Substitutions in a helical minibinder against an archaeal cofactor biosynthesis protein

The target is an archaeal protein containing a dinitrogenase iron-molybdenum cofactor biosynthesis domain. Its site lies mostly on helices and mixes charged and nonpolar side chains. All structures and binding effects here come from computation, not from experiment.

Target sequence: MIIGIPTDDGVTVSEHFGRSKNFIIVDIENGKQLFRKVEDNPHNKELDDRAGHGRVLKLLTDNKVKKVICYNLNARMEDNLASLKISIKRIELGSKIDEILREEIASTA

Starting binder, 90 residues: GEEEEEEEEEEEEEEERKEIKAEFLQLFFQLIDKVEERRKNGKKVYSRKEIERKLKKIYNKIIKKSGNPEMVREVWEELADEWIEILLNQ

The predicted pose of the binder on its target:
């Protein structure tokens, strides 16, 4: 299962889903992490939010993301993710990504 | 009962709406790839009218296949203005 996680510092989950600096993309299968990479968020900070959110959806779909783990996202993004069959797990602001991934890996063992 | 039938019907409509929206989004993503490829190859940027025409072709393709054209229209009205702006700002 491929998971997307928004981050601004590469260590903790971002406050914002659509405007985070990056996304961590991780493939976890049968208790193992198959890959982990960092993608720049295609959202242009100076552009209209609608344009940025559409690019985020495309990034997630292109990477075959099936689950996002995030603190917060707006209802429009939530509805779009549901339509694309991408599940959402909500988590506390500032959560450590490595701890989240260890828990996800353990749950698939 | 009538309440159970209505609940089941609402679930079917919501699932159909999500499927229609996913189909629009997938075709919109393909159009983003085309616009970006043109830009990278130094080709002329599409005008607003050209983008609108391309999005209308996507609409016509989806509504032609649909057994629920009113729902296709509703999803289109939700998405169209946003995606025109997205594509113009490539």
């Amino acid at each position: 299962m491929i998971i997307g996680i928004p981050t601004d510092d590469g260590v903790t989950v971002s406050e914002h889903f659509g405007r985070s600096k990056n996304f961590i993309i991780v493939d976890i299968e049968n208790g193992k992490q198959l890959f982990r990479k960092v993608e720049d968020n295609p959202h242009n900070k100076e552009l209209d939010d609608r344009a940025g959110h559409g690019r985020v959806l495309k990034l997630l779909t292109d990477n075959k993301v099936k689950k996002v783990i995030c603190y917060n996202l707006n209802a429009r993004m939530e509805d779009n993710l549901a339509s694309l069959k991408i599940s959402i797990k909500r988590i506390e602001l500032g959560s450590k990504i490595d701890e989240i991934l260890r828990e996800e890996i353990a749950s698939t063992a | 009962g009538e309440e159970e039938e209505e609940e089941e019907e609402e679930e079917e409509e919501e699932e159909e709406r999500k499927e229609i929206k996913a189909e629009f989004l997938q075709l919109f993503f393909q159009l983003i790839d085309k616009v970006e490829e043109r830009r990278k190859n130094g080709k002329k940027v599409y005008s607003r009218k050209e983008i609108e025409r391309k999005l209308k072709k996507i609409y016509n393709k989806i509504i032609k296949k649909s057994g629920n054209p009113e729902m296709v229209r509703e999803v289109w009205e939700e998405l169209a203005d946003e995606w025109i702006e997205i594509l113009l700002n490539q």

The binder's first helix runs past target Asp79, Asn80, Ser83, Leu84, Leu57, Lys58 and Thr61. Its third helix meets target Arg50, Ala51, Gly54 and Arg76. Each mutant is built on and compared with the reference, the best design so far, and substitutions always refer to the binder.

In the presence of K18D, predicted binding appears greatly diminished. Binder Lys18, in the first helix, rests against target Ser83, whereas the mutant has no reliable placement. A short acidic side chain may lose that packing and be repelled by nearby target Asp79.

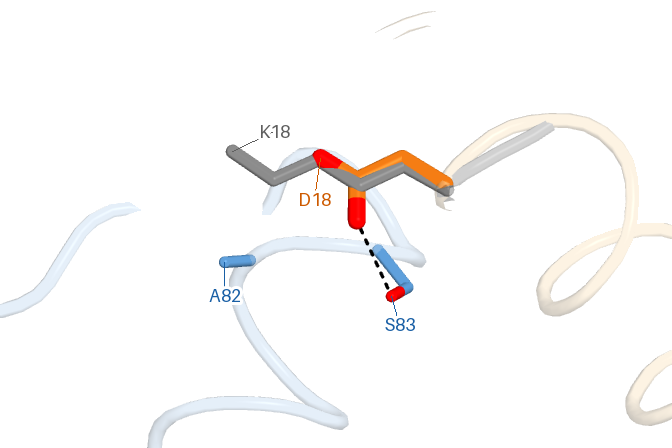
K18D near target Ala82 and Ser83, with the old side chain in gray, the new one in orange and target residues in blue. The close-ups each come from a single predicted structure, whose polar contacts are dashed; some don't hold up in repeat predictions, and the text doesn't count them.

Scoring K57A suggests essentially unchanged binding. Neither lysine nor alanine at this second-helix position keeps a contact with the target, so the interface has little to lose. The reference retains Lys57.

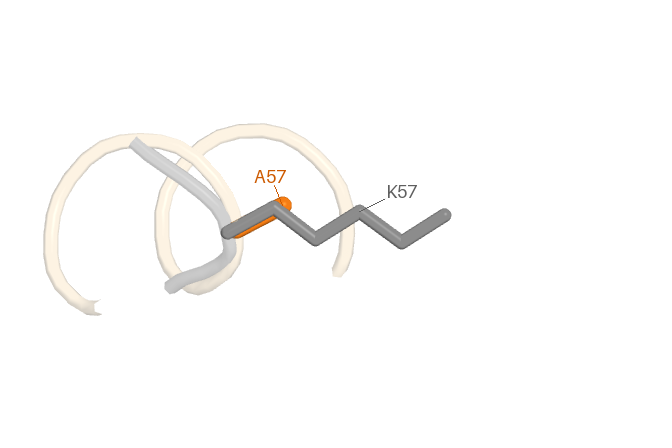
K57A, with no target residue close enough to draw.

Looked at E82G today. Predicted call: enhances binding. Binder Glu82, in the third helix, packs against target Arg50 and forms a salt bridge with target Arg76. Glycine only grazes target Asp48, Arg50 and Ala51, but binder Asp81 now pairs with Arg50, and binder Asn89 gains hydrogen bonds to target Glu46 and the backbone of target Lys45. Removing the side chain may let this end of the binder settle better, outweighing the lost bridge. This mutant becomes the reference.

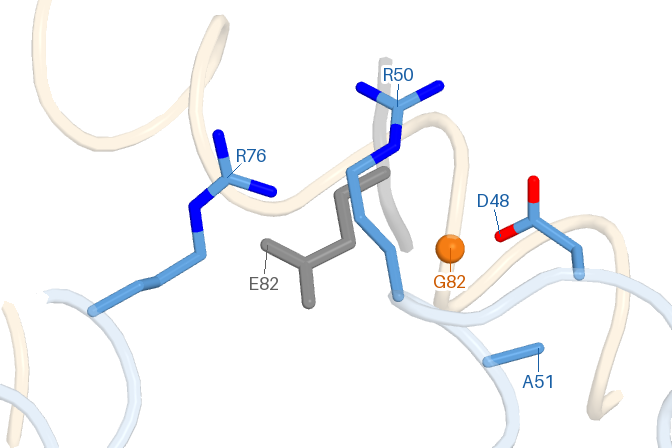
E82G beside target Asp48, Arg50, Ala51 and Arg76.

With F29L+I32L, modelled binding appears much weaker. In the first helix, binder Phe29 lies against target Leu57, Lys58, Thr61 and Leu84, and binder Ile32 against Lys58. The mutant cannot be positioned with confidence. Leucine may cover this patch less well than an aromatic ring, though the two substitutions cannot be separated.

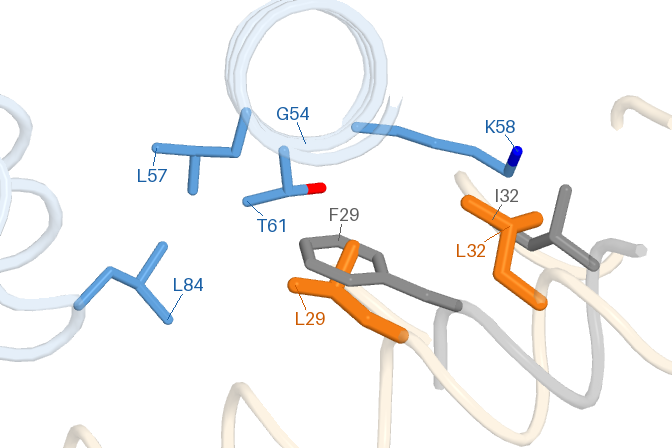
F29L+I32L with target Gly54, Leu57, Lys58, Thr61 and Leu84.

Scoring L25S+L79Y suggests far poorer binding. Binder Leu25 packs against target Leu57 and Leu84, while binder Leu79, in the third helix, has no lasting target contact. No dependable complex emerges for the mutant. Serine would give up nonpolar packing and tyrosine could crowd its surroundings, so either or both may be responsible.

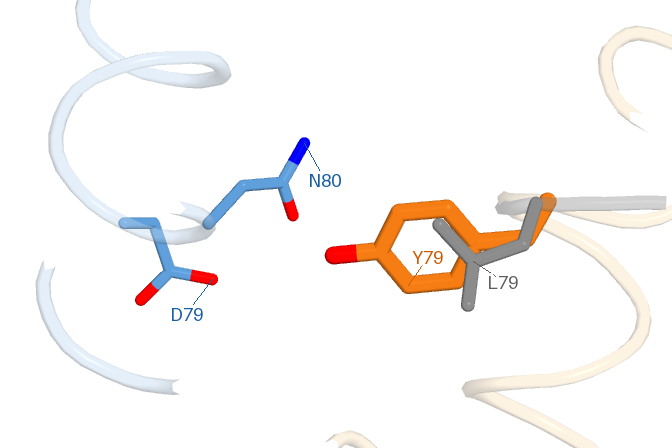
L79Y, laid onto the earlier design's pose, near target Asp79 and Asn80.

Looked at F29W today. Predicted call: sharply reduces binding. The fit of binder Phe29 against target Leu57, Lys58, Thr61 and Leu84 gives way to an uncertain pose. Tryptophan is also aromatic and largely nonpolar, so shape probably matters here, and its larger ring system may not fit.

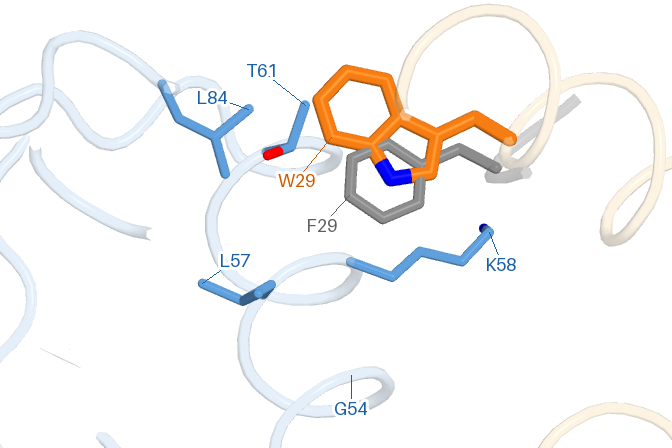
F29W, laid onto the earlier design's pose, with target Gly54, Leu57, Lys58, Thr61 and Leu84.

In the presence of K18T+K21H, predicted binding falls steeply. Binder Lys18 touches target Ser83. One turn along, binder Lys21 forms a salt bridge with target Asp79, hydrogen-bonds to Asn80 and packs against Asn80 and Ser83. The mutant has no convincing docked position. Both replacements shorten the reach and remove most or all of the positive charge, a plausible cause that cannot be assigned to one alone.

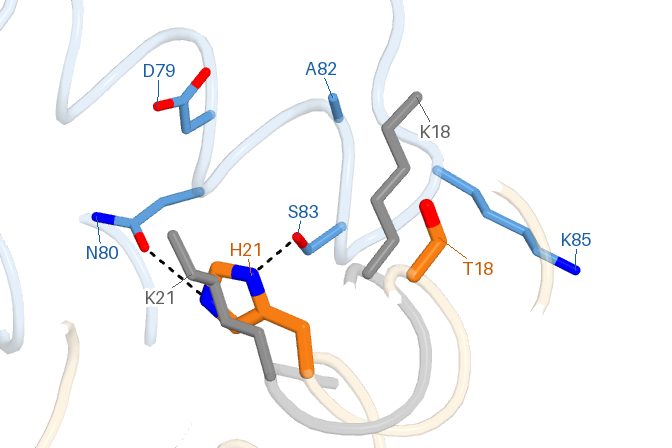
K18T+K21H with target Asp79, Asn80, Ala82, Ser83 and Lys85.

Scoring D81N suggests poorer binding. Binder Asp81 packs and pairs with target Arg50, while asparagine holds no steady contact. The backbone of binder Glu78 picks up a hydrogen bond to Arg50, but that of binder Ile86 loses one to target Arg55. Since asparagine is similar in size but neutral, the charge is probably what counts.

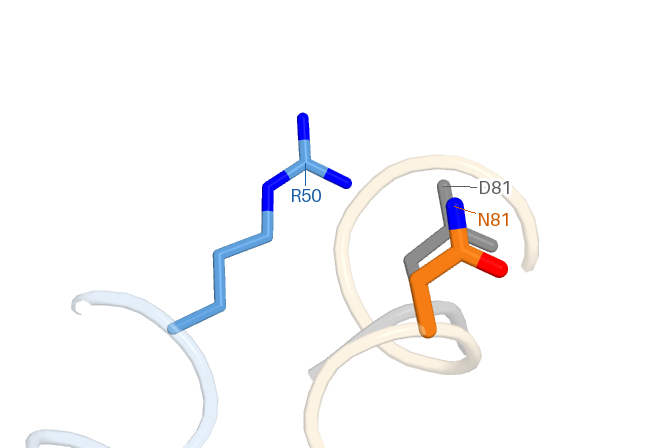
D81N beside target Arg50.

Looked at K18R today. Predicted call: enhances binding. Arginine keeps the lysine's contact with target Ser83, adds packing against Ala82 and forms a salt bridge with Asp79. Its longer reach and broad charged tip seem to suit this spot, consistent with the predicted loss for aspartate. The reference now carries E82G+K18R.

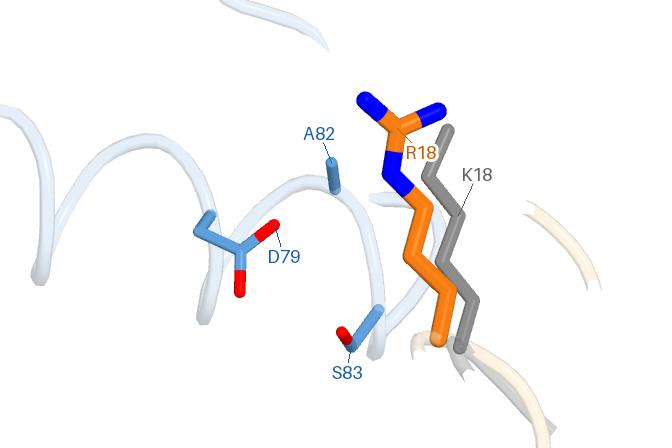
K18R with target Asp79, Ala82 and Ser83.

With F29N+N89L, computed binding appears greatly diminished. Binder Phe29 covers the patch around target Leu57 and Leu84. Binder Asn89, in the terminal loop, hydrogen-bonds to target Glu46 and the Lys45 backbone, and through its own backbone to Arg55. The mutant's placement is unreliable. Asparagine is a poor match for nonpolar surface and leucine's side chain cannot hydrogen-bond, so both could contribute.

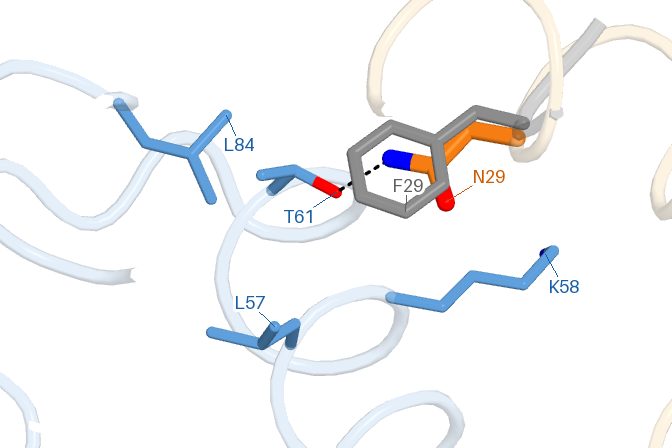
F29N with target Leu57, Lys58, Thr61 and Leu84.

Scoring F29E suggests much poorer binding. The packing of binder Phe29 is replaced by no clear binding mode. Although target Lys58 could offer a charge partner, glutamate would also sit by the target's leucines and near its Asp62, which is probably costly.

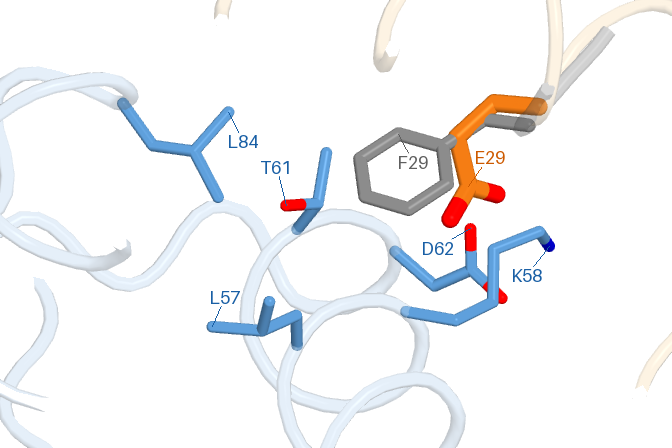
F29E, laid onto the earlier design's pose, with target Leu57, Lys58, Thr61, Asp62 and Leu84.

Looked at A22G today. Predicted call: reduces binding. Both residues only brush target Ser83, but binder Leu25 loses its contact with target Leu57. Glycine may loosen the first helix here or shift how it sits, disturbing the packing a turn away.

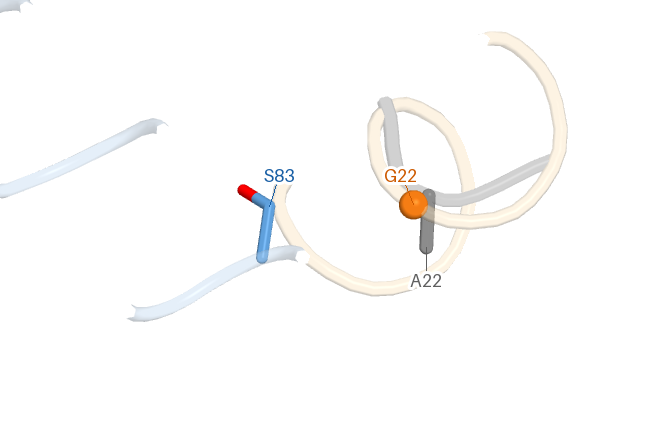
A22G near target Ser83.

In the presence of E10G+I32Y, predicted binding appears enhanced. Binder position 10 stays clear of the target, and Tyr32 packs against target Lys58 as isoleucine does. Binder Asn89 loses its contacts with target Lys45 and Glu46. The contacts do not explain the gain. A ring may lie well along the lysine's hydrocarbon chain, but neither substitution is tested alone. Both join the reference.

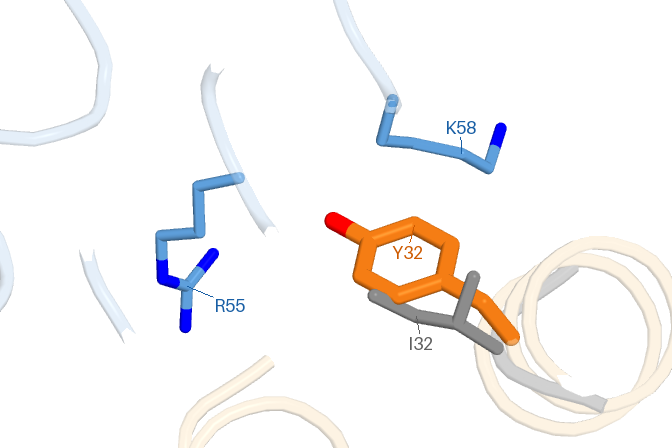
I32Y with target Arg55 and Lys58.

Scoring K44A suggests about the same binding. This binder loop position has no steady target contact with either side chain, which would explain its tolerance. Lys44 stays.

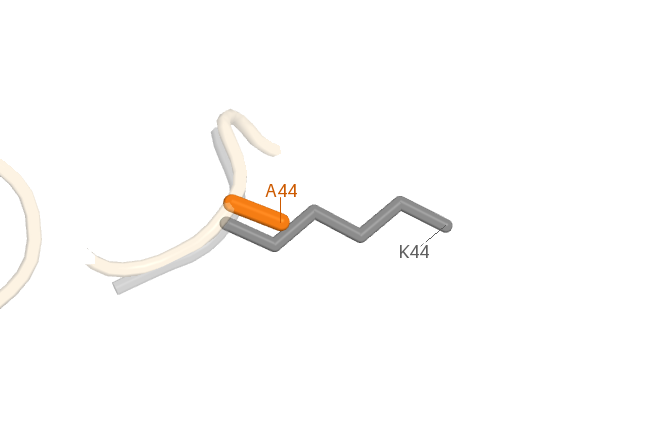
K44A, with no target residue within drawing range.

Looked at L25V today. Predicted call: reduces binding. Binder Leu25 spans target Leu57 and Leu84, whereas valine reaches only Leu84, and binder Phe29 loses its own contact with Leu84. Being nonpolar is apparently not enough, and leucine's extra length seems to keep this cluster together.

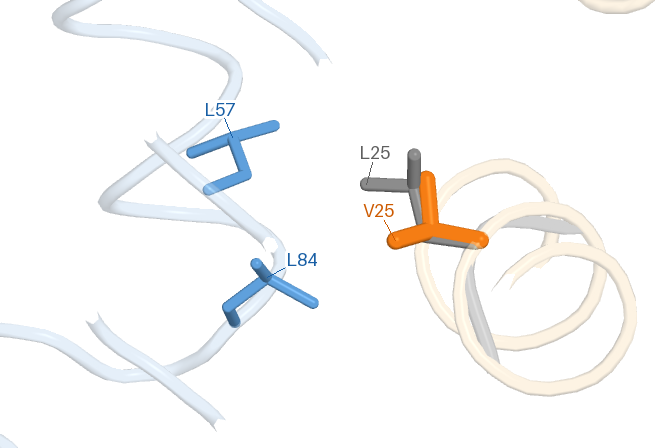
L25V with target Leu57 and Leu84.

With E85L, modelled binding appears essentially unaffected. Binder Glu85, in the third helix, skims target Glu46 and Ala51, while leucine packs against Asp48 and Ala51. The added contact may be worth little at this partly polar edge. The substitution is not kept.

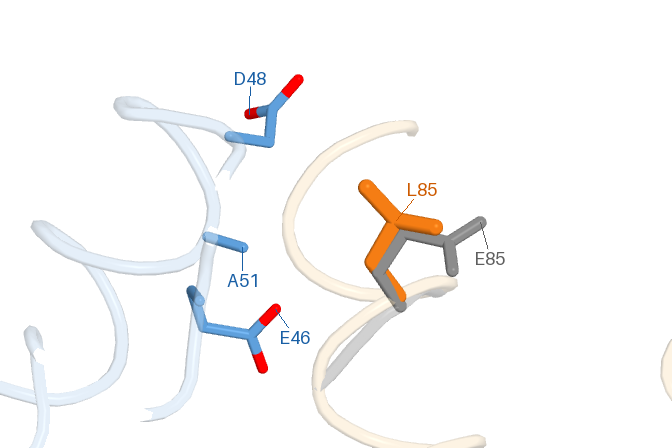
E85L with target Glu46, Asp48 and Ala51.

Scoring E11K suggests unchanged binding. Position 11, early in the binder's first helix, makes no persistent target contact with either charge, so the reversal probably goes unfelt. Glu11 remains.

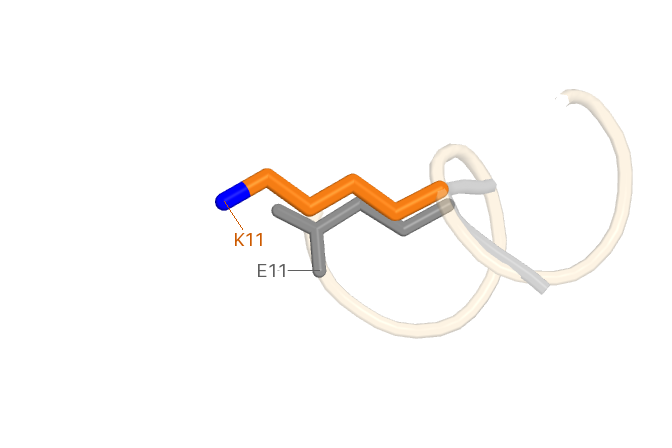
E11K, with no target residue near enough to show.

The best design carries E10G+K18R+I32Y+E82G. It is predicted to bind far better than the start, with a confidently modelled interface.

Final binder: GEEEEEEEEGEEEEEERREIKAEFLQLFFQLYDKVEERRKNGKKVYSRKEIERKLKKIYNKIIKKSGNPEMVREVWEELADGWIEILLNQ

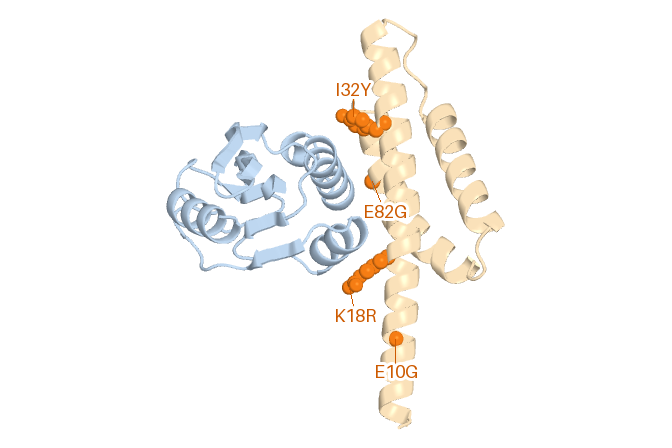
The whole final complex, with the target in pale blue, the binder in pale orange and side chains that differ from the start as orange spheres.

The predictions favor a closely fitted nonpolar center, with binder Leu25 and Phe29 against target Leu57 and Leu84. Valine appears too short at 25, and every mutant that replaces Phe29 fares far worse, alone or paired. Nearby, alanine is preferred to glycine at binder position 22. Binder Tyr32 and Asp33 meet target Lys58, though the tyrosine's benefit is seen only together with Gly10.

Around this center, the predictions favor complementary charges: long basic side chains at binder positions 18 and 21 facing target Asp79, with arginine preferred at 18, and an acid at 81 facing target Arg50. An acid at 18 or a neutral amide at 81 is best avoided. Glycine is favored over glutamate at binder position 82, and in the final model binder Glu78 pairs with target Arg76. Binder Trp83 and Ile86 pack around target Gly54, though neither is varied. The substitutions tried at binder positions 11, 44, 57 and 85 offer no clear predicted gain.